Substitutions in an antibody Fv directed at the chemotaxis phosphatase CheX

The binder covers a surface of helices and loops on CheX, a chemotaxis phosphatase from unclassified Lachnospiraceae. VH faces mainly a glutamate-rich loop and the acidic helix that follows it, while VL lies over aromatic and leucine side chains bordered by lysines. All structures and binding effects described here are model predictions, and experiments might show otherwise.

Target, possibly one domain of the protein: MANSDIYVAELTSNLRKFVDDSVTERPTYISPDIPSGCYISQNITGDYNAVSAIYGDKEALRQFSVNYAKMELEEYSEVVDELASDFLNLHNGLFVVRLSREFSTESSLDPPMFDPDKAVSAENRTIHMIPYDFSFGSLVFVLIE

Starting Fv: VH: DVQLQESGPSLVKPSQTLSLTCSVTGDSRSLSGISWIRKFPGNRLEYMGYVYNDRRAYYNPSLKSRISITRDTSKNQYYLDLNSVTTEDTATYYCANAFLNYWGQGTLVTVSA VL: DIVLTQSPATLSVTPGNSVSLSCRASQSVDDYVHWYQQKSHESPRLLIKFAFVLLSGIPSRFSGSGSGTDFTLSINSVETEDFGMYFCQQNYKKHYTFGGGTKLEIK

Predicted complex (target, then binder):
């Protein structure tokens, strides 16, 4: 019933559909700090306000983006971050539609970001850490609300 | 916000090399990869290929012997070279981001003697 | 190559009526079909990703459905700004392909 519970339920479903049908979630937890190197993100604004992000090992991100985009990416490069941010846009779009159907809310998505020099900030908000184990490695999604 | 702009000649003679530039301008981060797409008269679209860095490109097999897509990381510019053109290469040429979310304005190239 | 066949080639409609545009793939592409609109003198504009996901800023009268080989773009209550070309595109296999397009025109 909490927005974060709905976020995680949508995220697991979207990851299985678009990235890895064998992905398993680990327990969500609250963190006092945002992990170093968390810059692939998207702002949700409007009736619901949050920052959505993904971070993890570069090789895991590479394979994540390969699975998502069906592109041949033999090595990490900044295109991996762009594709990962596009997945956030897909997921967050589906998520805000669900919030609209269930609660008659209206929210918008800012363009996704993947600039390493613009790390995500949480100031006085709750940081949900949403870890996943994929067949190719582990990644963590972050929801700051 | 990122803007893509194609540039190059509008007229090329048969057997020459068609060379186009995609310039990336605007916000914060440059695009990390570029796709090239062309639209023939009669509205048929053809995906030509993409590049991610200066060493990694994918080419449509039908063009593989004639096409080169490259990147100049220092200038936020990407290049399309198509060798040995014929009148069948007359089309509007577009660059787009890697996932085809947004496209440049397109540039018409006519191949004619 | 995966061939995408769009039908009809041309669809004439009076504004206010609803239409459906078909895209058929020569083999299964799961949900990896995307829909673009291209108006005269404009670049293609992505409307729908992954068969059914409507992008932010696209009017809700647009919707997509289908999976596997048969895909549909629907426009509920067509407006005058909707006239133009519509293309489907697949990215299930490298060497992405486009459908031949459907021209939506005023009746």
């Amino acid at each position: 019933m909490a927005n974060s519970d709905i976020y995680v339920a949508e995220l697991t479903s979207n990851l299985r559909k678009f990235v890895d049908d064998s992905v398993t979630e680990r327990p969500t937890y609250i963190s006092p700090d945002i992990p170093s190197g968390c810059y692939i993100s998207q702002n949700i604004t409007g009736d619901y306000n949050a920052v959505s992000a993904i971070y993890g090992d570069k090789e895991a991100l590479r394979q994540f983006s390969v699975n998502y985009a069906k592109m041949e990416l033999e090595e990490y490069s900044e295109v991996v971050d762009e594709l990962a941010s596009d997945f956030l846009n897909l997921h967050n779009g589906l998520f805000v539609v669900r919030l609209s159907r269930e609660f008659s809310t209206e929210s918008s998505l800012d363009p996704p970001m993947f600039d390493p020099d613009k790390a995500v900030s949480a100031e006085n908000r709750t940081i949900h850490m949403i870890p996943y184990d994929f067949s190719f490695g582990s990644l963590v999604f972050v929801l700051i609300e | 916000d990122v803007q893509l702009q194609e540039s190059g000649p509008s007229l090329v003679k048969p057997s020459q090399t068609l060379s186009l530039t995609c310039s990336v301008t605007g916000d914060s981060r440059s695009l990390s990869g570029i796709s090239w797409i062309r639209k023939f008269p009669g509205n048929r679209l053809e995906y030509m290929g993409y590049v991610y860095n200066d060493r990694r490109a994918y080419y449509n097999p039908s063009l593989k012997s004639r096409i080169s897509i490259t990147r100049d990381t220092s200038k936020n510019q990407y290049y399309l070279d198509l060798n040995s053109v014929t009148t069948e290469d007359t089309a509007t040429y577009y660059c787009a981001n890697a996932f085809l979310n947004y496209w440049g304005q397109g540039t018409l190239v006519t191949v004619s003697a | 190559d995966i061939v995408l066949t769009q039908s009809p080639a041309t669809l004439s409609v009076t504004p206010g009526n609803s239409v459906s545009l078909s895209c058929r793939a020569s083999q299964s592409v799961d949900d990896y079909v995307h829909w673009y609109q291209q108006k005269s003198h404009e670049s293609p504009r992505l409307l729908i990703k992954f068969a059914f996901v409507l992008l932010s800023g696209i009017p809700s009268r647009f919707s997509g459905s289908g999976s596997g080989t048969d895909f549909t773009l629907s426009i509920n209550s067509v407006e005058t700004e909707d006239f133009g070309m519509y293309f489907c595109q697949q990215n299930y296999k490298k060497h992405y392909t486009f459908g031949g397009g459907t021209k939506l025109e005023i009746k």

Numbering is sequential along each chain and follows no antibody scheme. Binder residues are marked VH or VL, and all others belong to the target. Each variant is made from and compared with the incumbent, the best design so far.

VH N97->Y replaces a CDR-H3 asparagine that hydrogen-bonds to target E82. The change is predicted to hurt binding severely. No reliable bound structure emerges, so the new contacts are unknown, but a tyrosine may be too large to fit where the short amide meets the carboxylate.

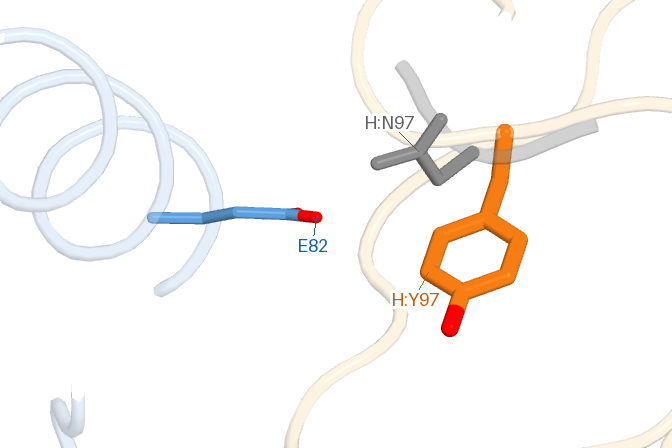
VH N97->Y beside target E82, with the old side chain in gray, the new one in orange and the target in blue. Dashes in these pictures mark polar contacts in a single prediction; the text goes by what most predictions agree on, which may be fewer bonds.

VH S32->K/VH Y52->M alters two residues that touch target V79. The CDR-H1 serine also contacts E78 and hydrogen-bonds to E82 and the V79 backbone, while the CDR-H2 tyrosine lies against L73. All told, the variant is expected to bind far more weakly. Its placement is uncertain, and either lost hydrogen bonds or lost ring packing could be responsible.

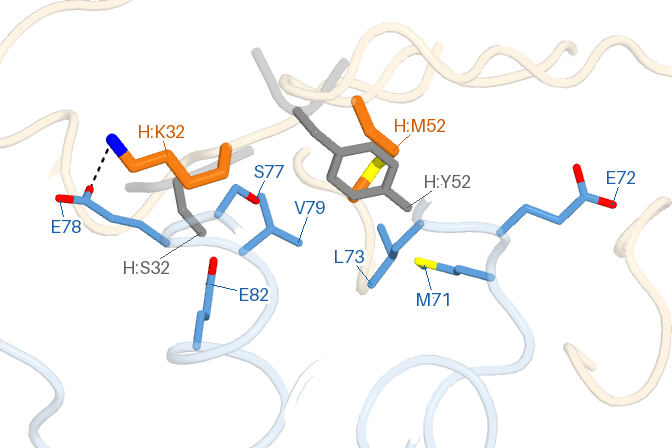
VH S32->K/VH Y52->M among target residues including L73, E78, V79 and E82.

VH Y52->K/VL F50->Y puts a charge in place of the ring on target L73 and V79, and adds a hydroxyl to the CDR-L2 ring on F18, Y68 and L90. After these substitutions, the binder shows a large loss in predicted affinity and has no well-defined pose. Both bring polarity into largely hydrophobic contacts, though their effects cannot be separated.

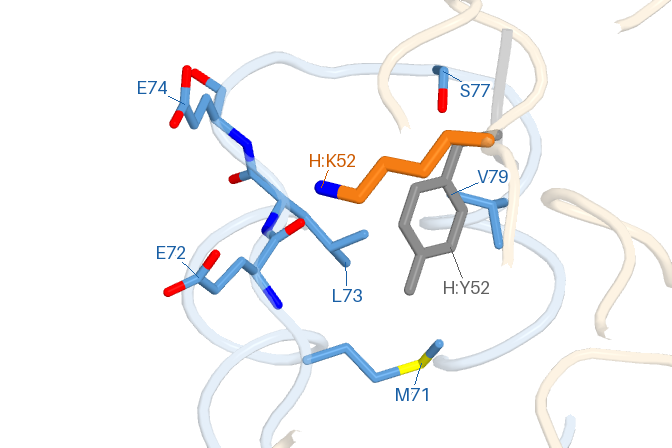
VH Y52->K, superimposed on the earlier design's pose, near target residues including L73 and V79.

VH N53->R/VL F50->L replaces a CDR-H2 hydrogen-bond partner of target E75 and shrinks the side chain resting on F18, Y68 and L90. The computed binding outlook is strongly negative. The complex is too uncertain to inspect, but leucine may fill the aromatic patch poorly, or arginine may not fit despite its complementary charge.

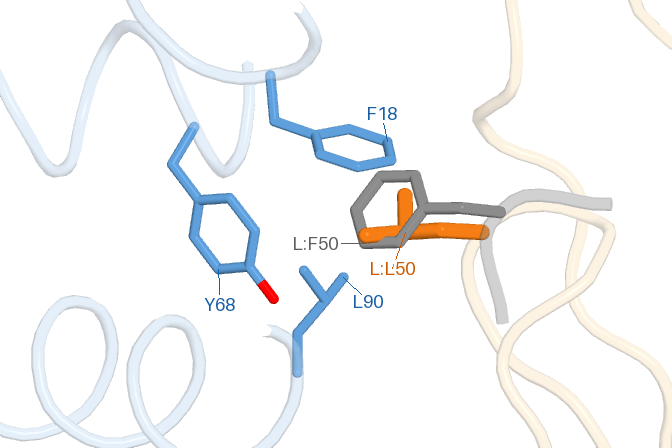
VL F50->L with target F18, Y68 and L90.

VH F99->R/VL F52->I exchanges a CDR-H3 ring lying on target L83 and D86 and a CDR-L2 ring lying along K17. In short, predicted binding is much worse, with no dependable bound arrangement. Arginine could in principle pair with D86, but that may not repay the loss of aromatic packing at one or both sites.

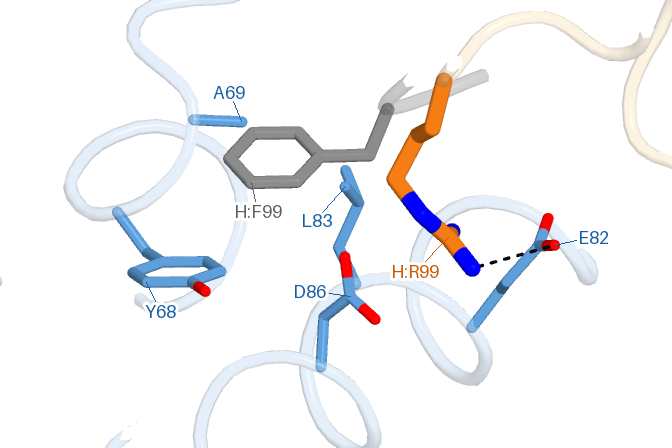
VH F99->R with target Y68, A69, E82, L83 and D86.

VH N101->S shortens a CDR-H3 residue that hydrogen-bonds to target D86. This change alone sharply weakens modelled binding. The Fv can no longer be placed with confidence, plausibly because serine, although still polar, falls short of the carboxylate.

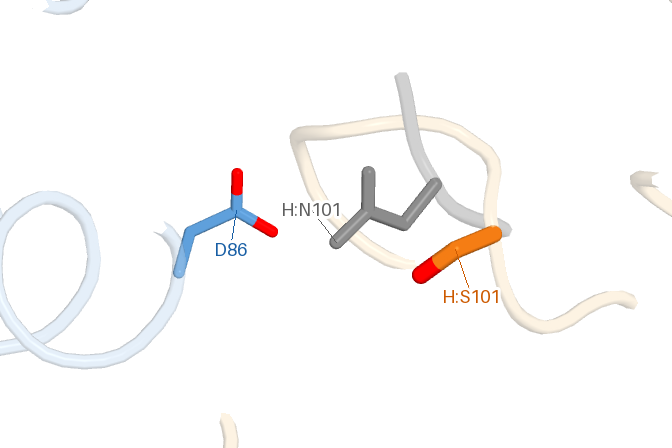
VH N101->S beside target D86.

VH Y50->T/VL N91->D removes a CDR-H2 tyrosine that rests on target M71 and hydrogen-bonds to the E72 backbone, and makes acidic a CDR-L3 residue that grazes A69 and K70. Overall, the variant is predicted to bind much more weakly, and its contacts are unresolved. Threonine probably lacks the tyrosine's reach, and aspartate may be unwelcome near backbone carbonyls.

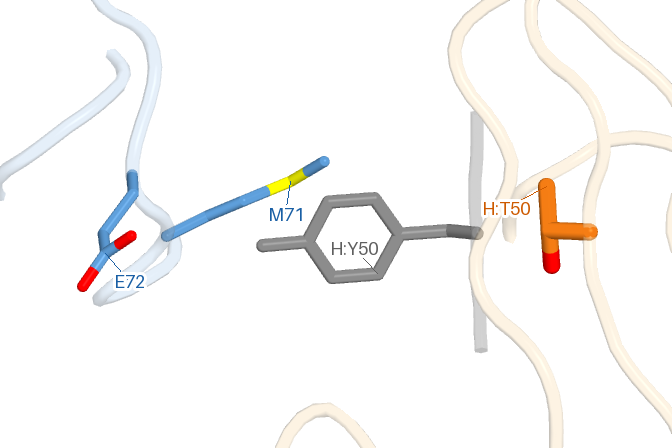
VH Y50->T with target M71 and E72.

VH R55->W/VH N101->E changes a CDR-H2 arginine with no persistent target contact, along with the asparagine bonded to D86. With these substitutions, expected affinity falls far below the incumbent's, and no trustworthy pose results. Glutamate would likely repel D86, consistent with a need for asparagine here, although the tryptophan may also contribute.

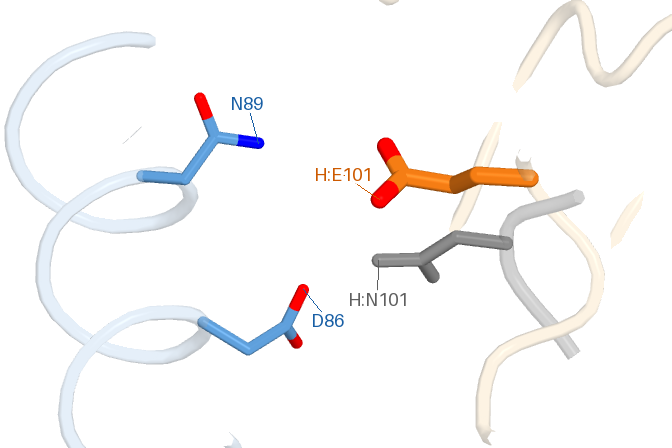
VH N101->E with target D86 and N89.

VH I34->W enlarges a CDR-H1 residue that has no consistent contact with the target. The predicted binding outlook is positive, and this variant replaces the starting design as the incumbent. The tryptophan makes no steady contact in this model either. Elsewhere, VH Y52 gains a backbone hydrogen bond to target S77, VL N91 gains a hydrogen bond to the A69 backbone, and VH S32 loses its packing against V79. The benefit may therefore be indirect, with the larger ring adjusting how the loops sit.

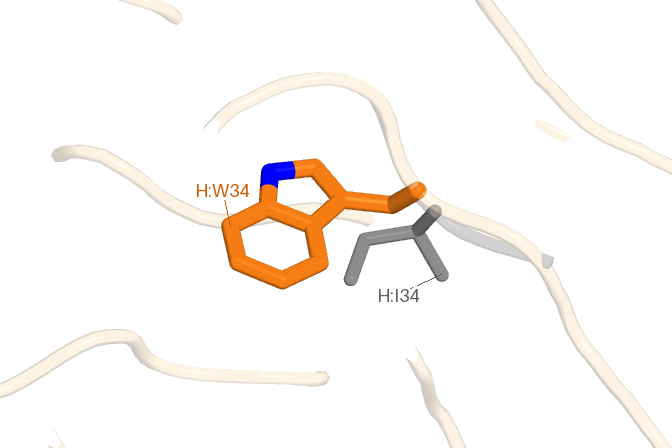
VH I34->W, with no target residue close enough to be drawn.

VH F99->H/VL Y32->I alters the CDR-H3 ring, which now touches target Y68, A69, L83 and D86, and a CDR-L1 tyrosine lying against K70. Put briefly, the prediction is far worse, and the binding mode is undetermined. Histidine, like the earlier arginine, may be too polar for this mostly hydrophobic site, but neither was tested alone.

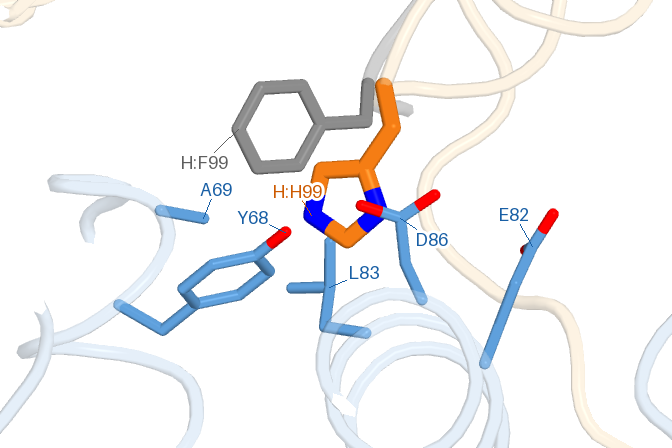
VH F99->H, superimposed on the earlier design's pose, with target Y68, A69, E82, L83 and D86.

VH S30->R lengthens a CDR-H1 residue that only brushes target F114. The change is predicted to hurt binding. The arginine does settle against F114, and VL F52 picks up contact with L94, so the contacts do not explain the loss.

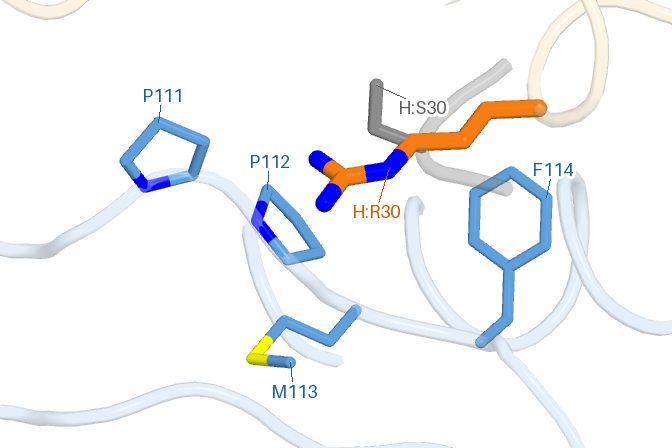
VH S30->R with target P111, P112, M113 and F114.

VH N53->T/VL K94->L replaces the asparagine bonded to target E75 and a CDR-L3 lysine that lies against E72 and forms a salt bridge with it. All told, the variant is computed to bind more strongly, and both substitutions are carried forward. VH T53 rests against E75 and VL L94 against M71 and E72, while VH Y52 gains packing with E72 and VH R56 with E75. Closer packing along this loop may outweigh polar bonds for which water competes, though neither substitution can take the credit alone.

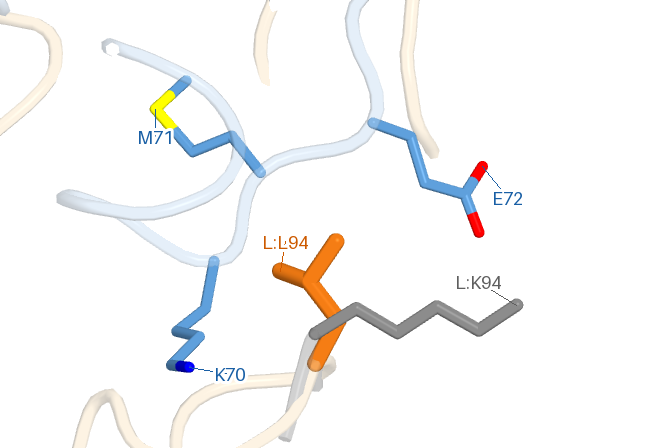
VL K94->L with target K70, M71 and E72.

VH Y50->R/VL K49->P removes the tyrosine that engages target M71 and the E72 backbone, together with a framework lysine salt-bridged to D86. After this pair, the binder shows a steep drop in modelled affinity and cannot be reliably positioned. Arginine may be a poor stand-in for the ring, while proline gives up the charge and could distort the backbone leading into CDR-L2.

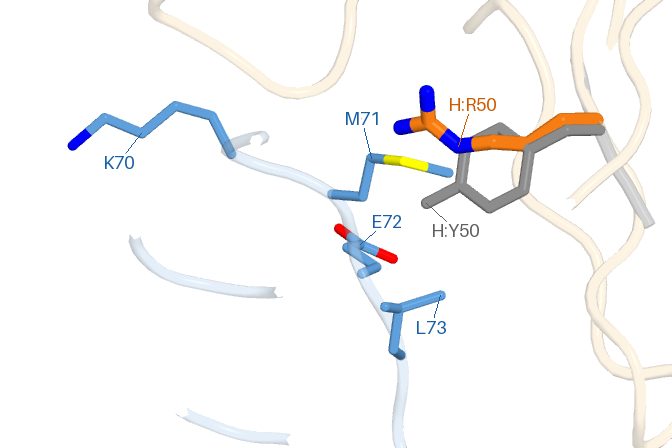
VH Y50->R, superimposed on the earlier design's pose, with target K70, M71, E72 and L73.

VH A98->F places a ring at a CDR-H3 alanine that contacts target M71. The outlook for binding is predicted to be very poor. No credible complex is obtained, and the likeliest explanation is that the space beside M71 admits a methyl group but not a phenyl ring.

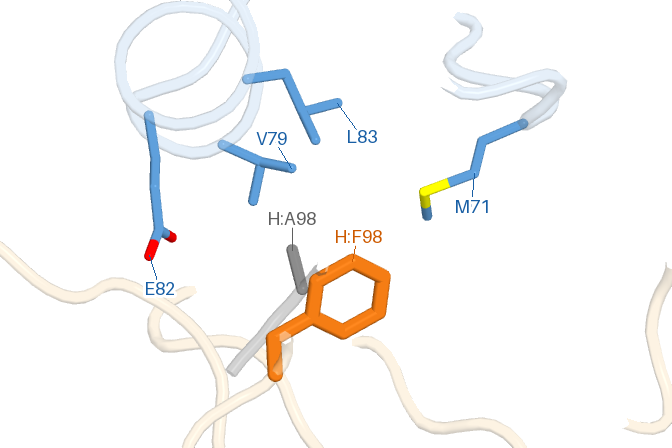
VH A98->F with target M71, V79, E82 and L83.

VH T53->I/VL Y92->D changes the threonine against target E75 and a CDR-L3 tyrosine in marginal contact with K70. In sum, expected binding is much worse, and the bound geometry is unclear. Isoleucine may suit the acidic loop poorly, or aspartate may remove a ring that supports CDR-L3 while adding negative charge near an acidic surface.

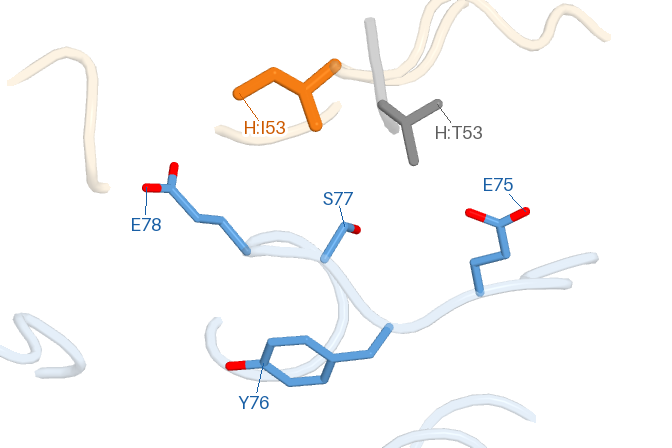
VH T53->I with target E75, Y76, S77 and E78.

VH R56->K/VL Y32->W exchanges a CDR-H2 arginine that packs and forms salt bridges with target E74 and E75, and enlarges the ring on K70. The change is predicted to help binding, and the variant becomes the incumbent. VH K56 keeps only the E74 salt bridge and the E75 packing. VL W32 retains K70, reaches F18 and hydrogen-bonds to the Y68 backbone. The indole's broader face and NH donor offer a plausible explanation, although no variant isolates their effect.

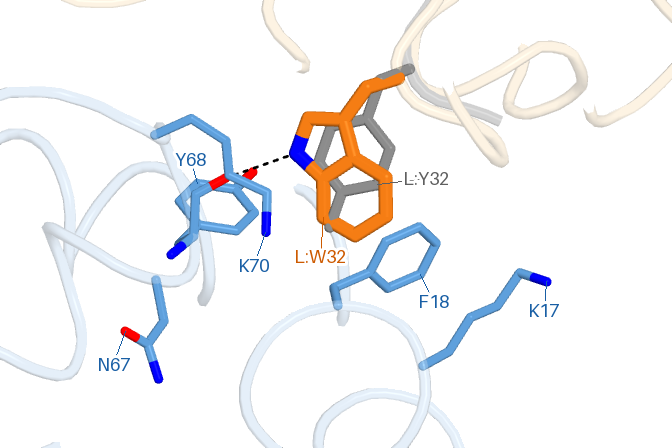
VL Y32->W with target K17, F18, N67, Y68 and K70.

VH L31->A trims a CDR-H1 leucine that lightly touches target E82 and F114. On balance, the variant is predicted to bind about as strongly as the incumbent, which is retained. Alanine makes the same faint contacts, suggesting that the leucine's extra bulk contributes little.

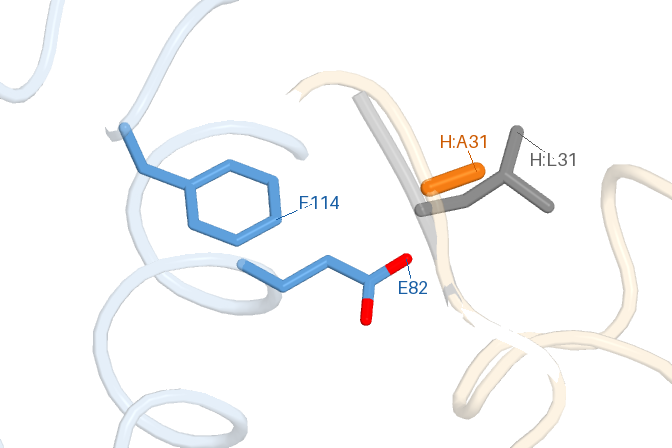
VH L31->A with target E82 and F114.

The best design overall carries VH I34->W/VH N53->T/VH R56->K/VL Y32->W/VL K94->L. It is predicted to bind far better than the starting Fv, and its interface is modelled with confidence. In this structure VH W34 lies against target E78 and V79 and hydrogen-bonds to E82, contacts that were not evident when it was introduced.

Final Fv: VH: DVQLQESGPSLVKPSQTLSLTCSVTGDSRSLSGWSWIRKFPGNRLEYMGYVYTDRKAYYNPSLKSRISITRDTSKNQYYLDLNSVTTEDTATYYCANAFLNYWGQGTLVTVSA VL: DIVLTQSPATLSVTPGNSVSLSCRASQSVDDWVHWYQQKSHESPRLLIKFAFVLLSGIPSRFSGSGSGTDFTLSINSVETEDFGMYFCQQNYKLHYTFGGGTKLEIK

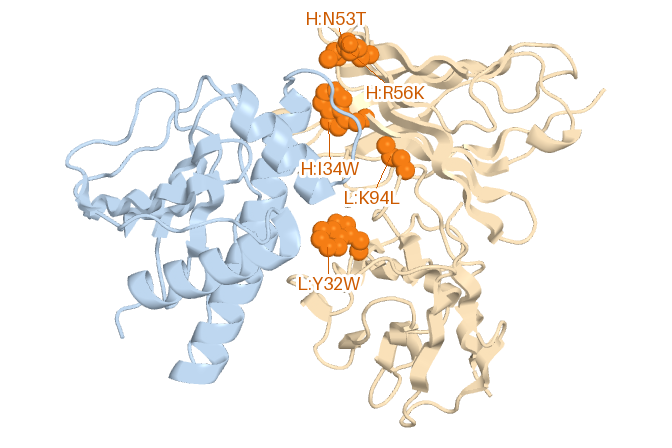
The whole final complex, with the target in pale blue, the binder in pale orange and the side chains that differ from the start as orange spheres.

On this surface of CheX, the predictions favor a closely fitted CDR-H3: asparagines at VH 97 and VH 101 for target E82 and D86, and a small residue at VH 98 beside M71 and L83. Single substitutions support these preferences, as well as tryptophan at VH 34. Paired substitutions suggest, less directly, keeping VH F99 on Y68, A69 and L83, VH Y50 on M71, VH Y52 on L73 and V79, and VL F50 on F18, Y68 and L90.

Around that core, the favored design has tryptophan at VL 32 spanning target F18 and K70, leucine at VL 94 against M71 and E72, threonine at VH 53 against E75, and lysines at VH 56 and VL 49 paired with E74 and D86, respectively. The predictions argue against adding bulk at VH 97 or VH 98, shortening VH N101, or trading the core aromatics for smaller or more polar residues. They also give no support to adding positive charge simply because the target is acidic, since every variant that put lysine or arginine at a previously neutral position is predicted to bind more weakly.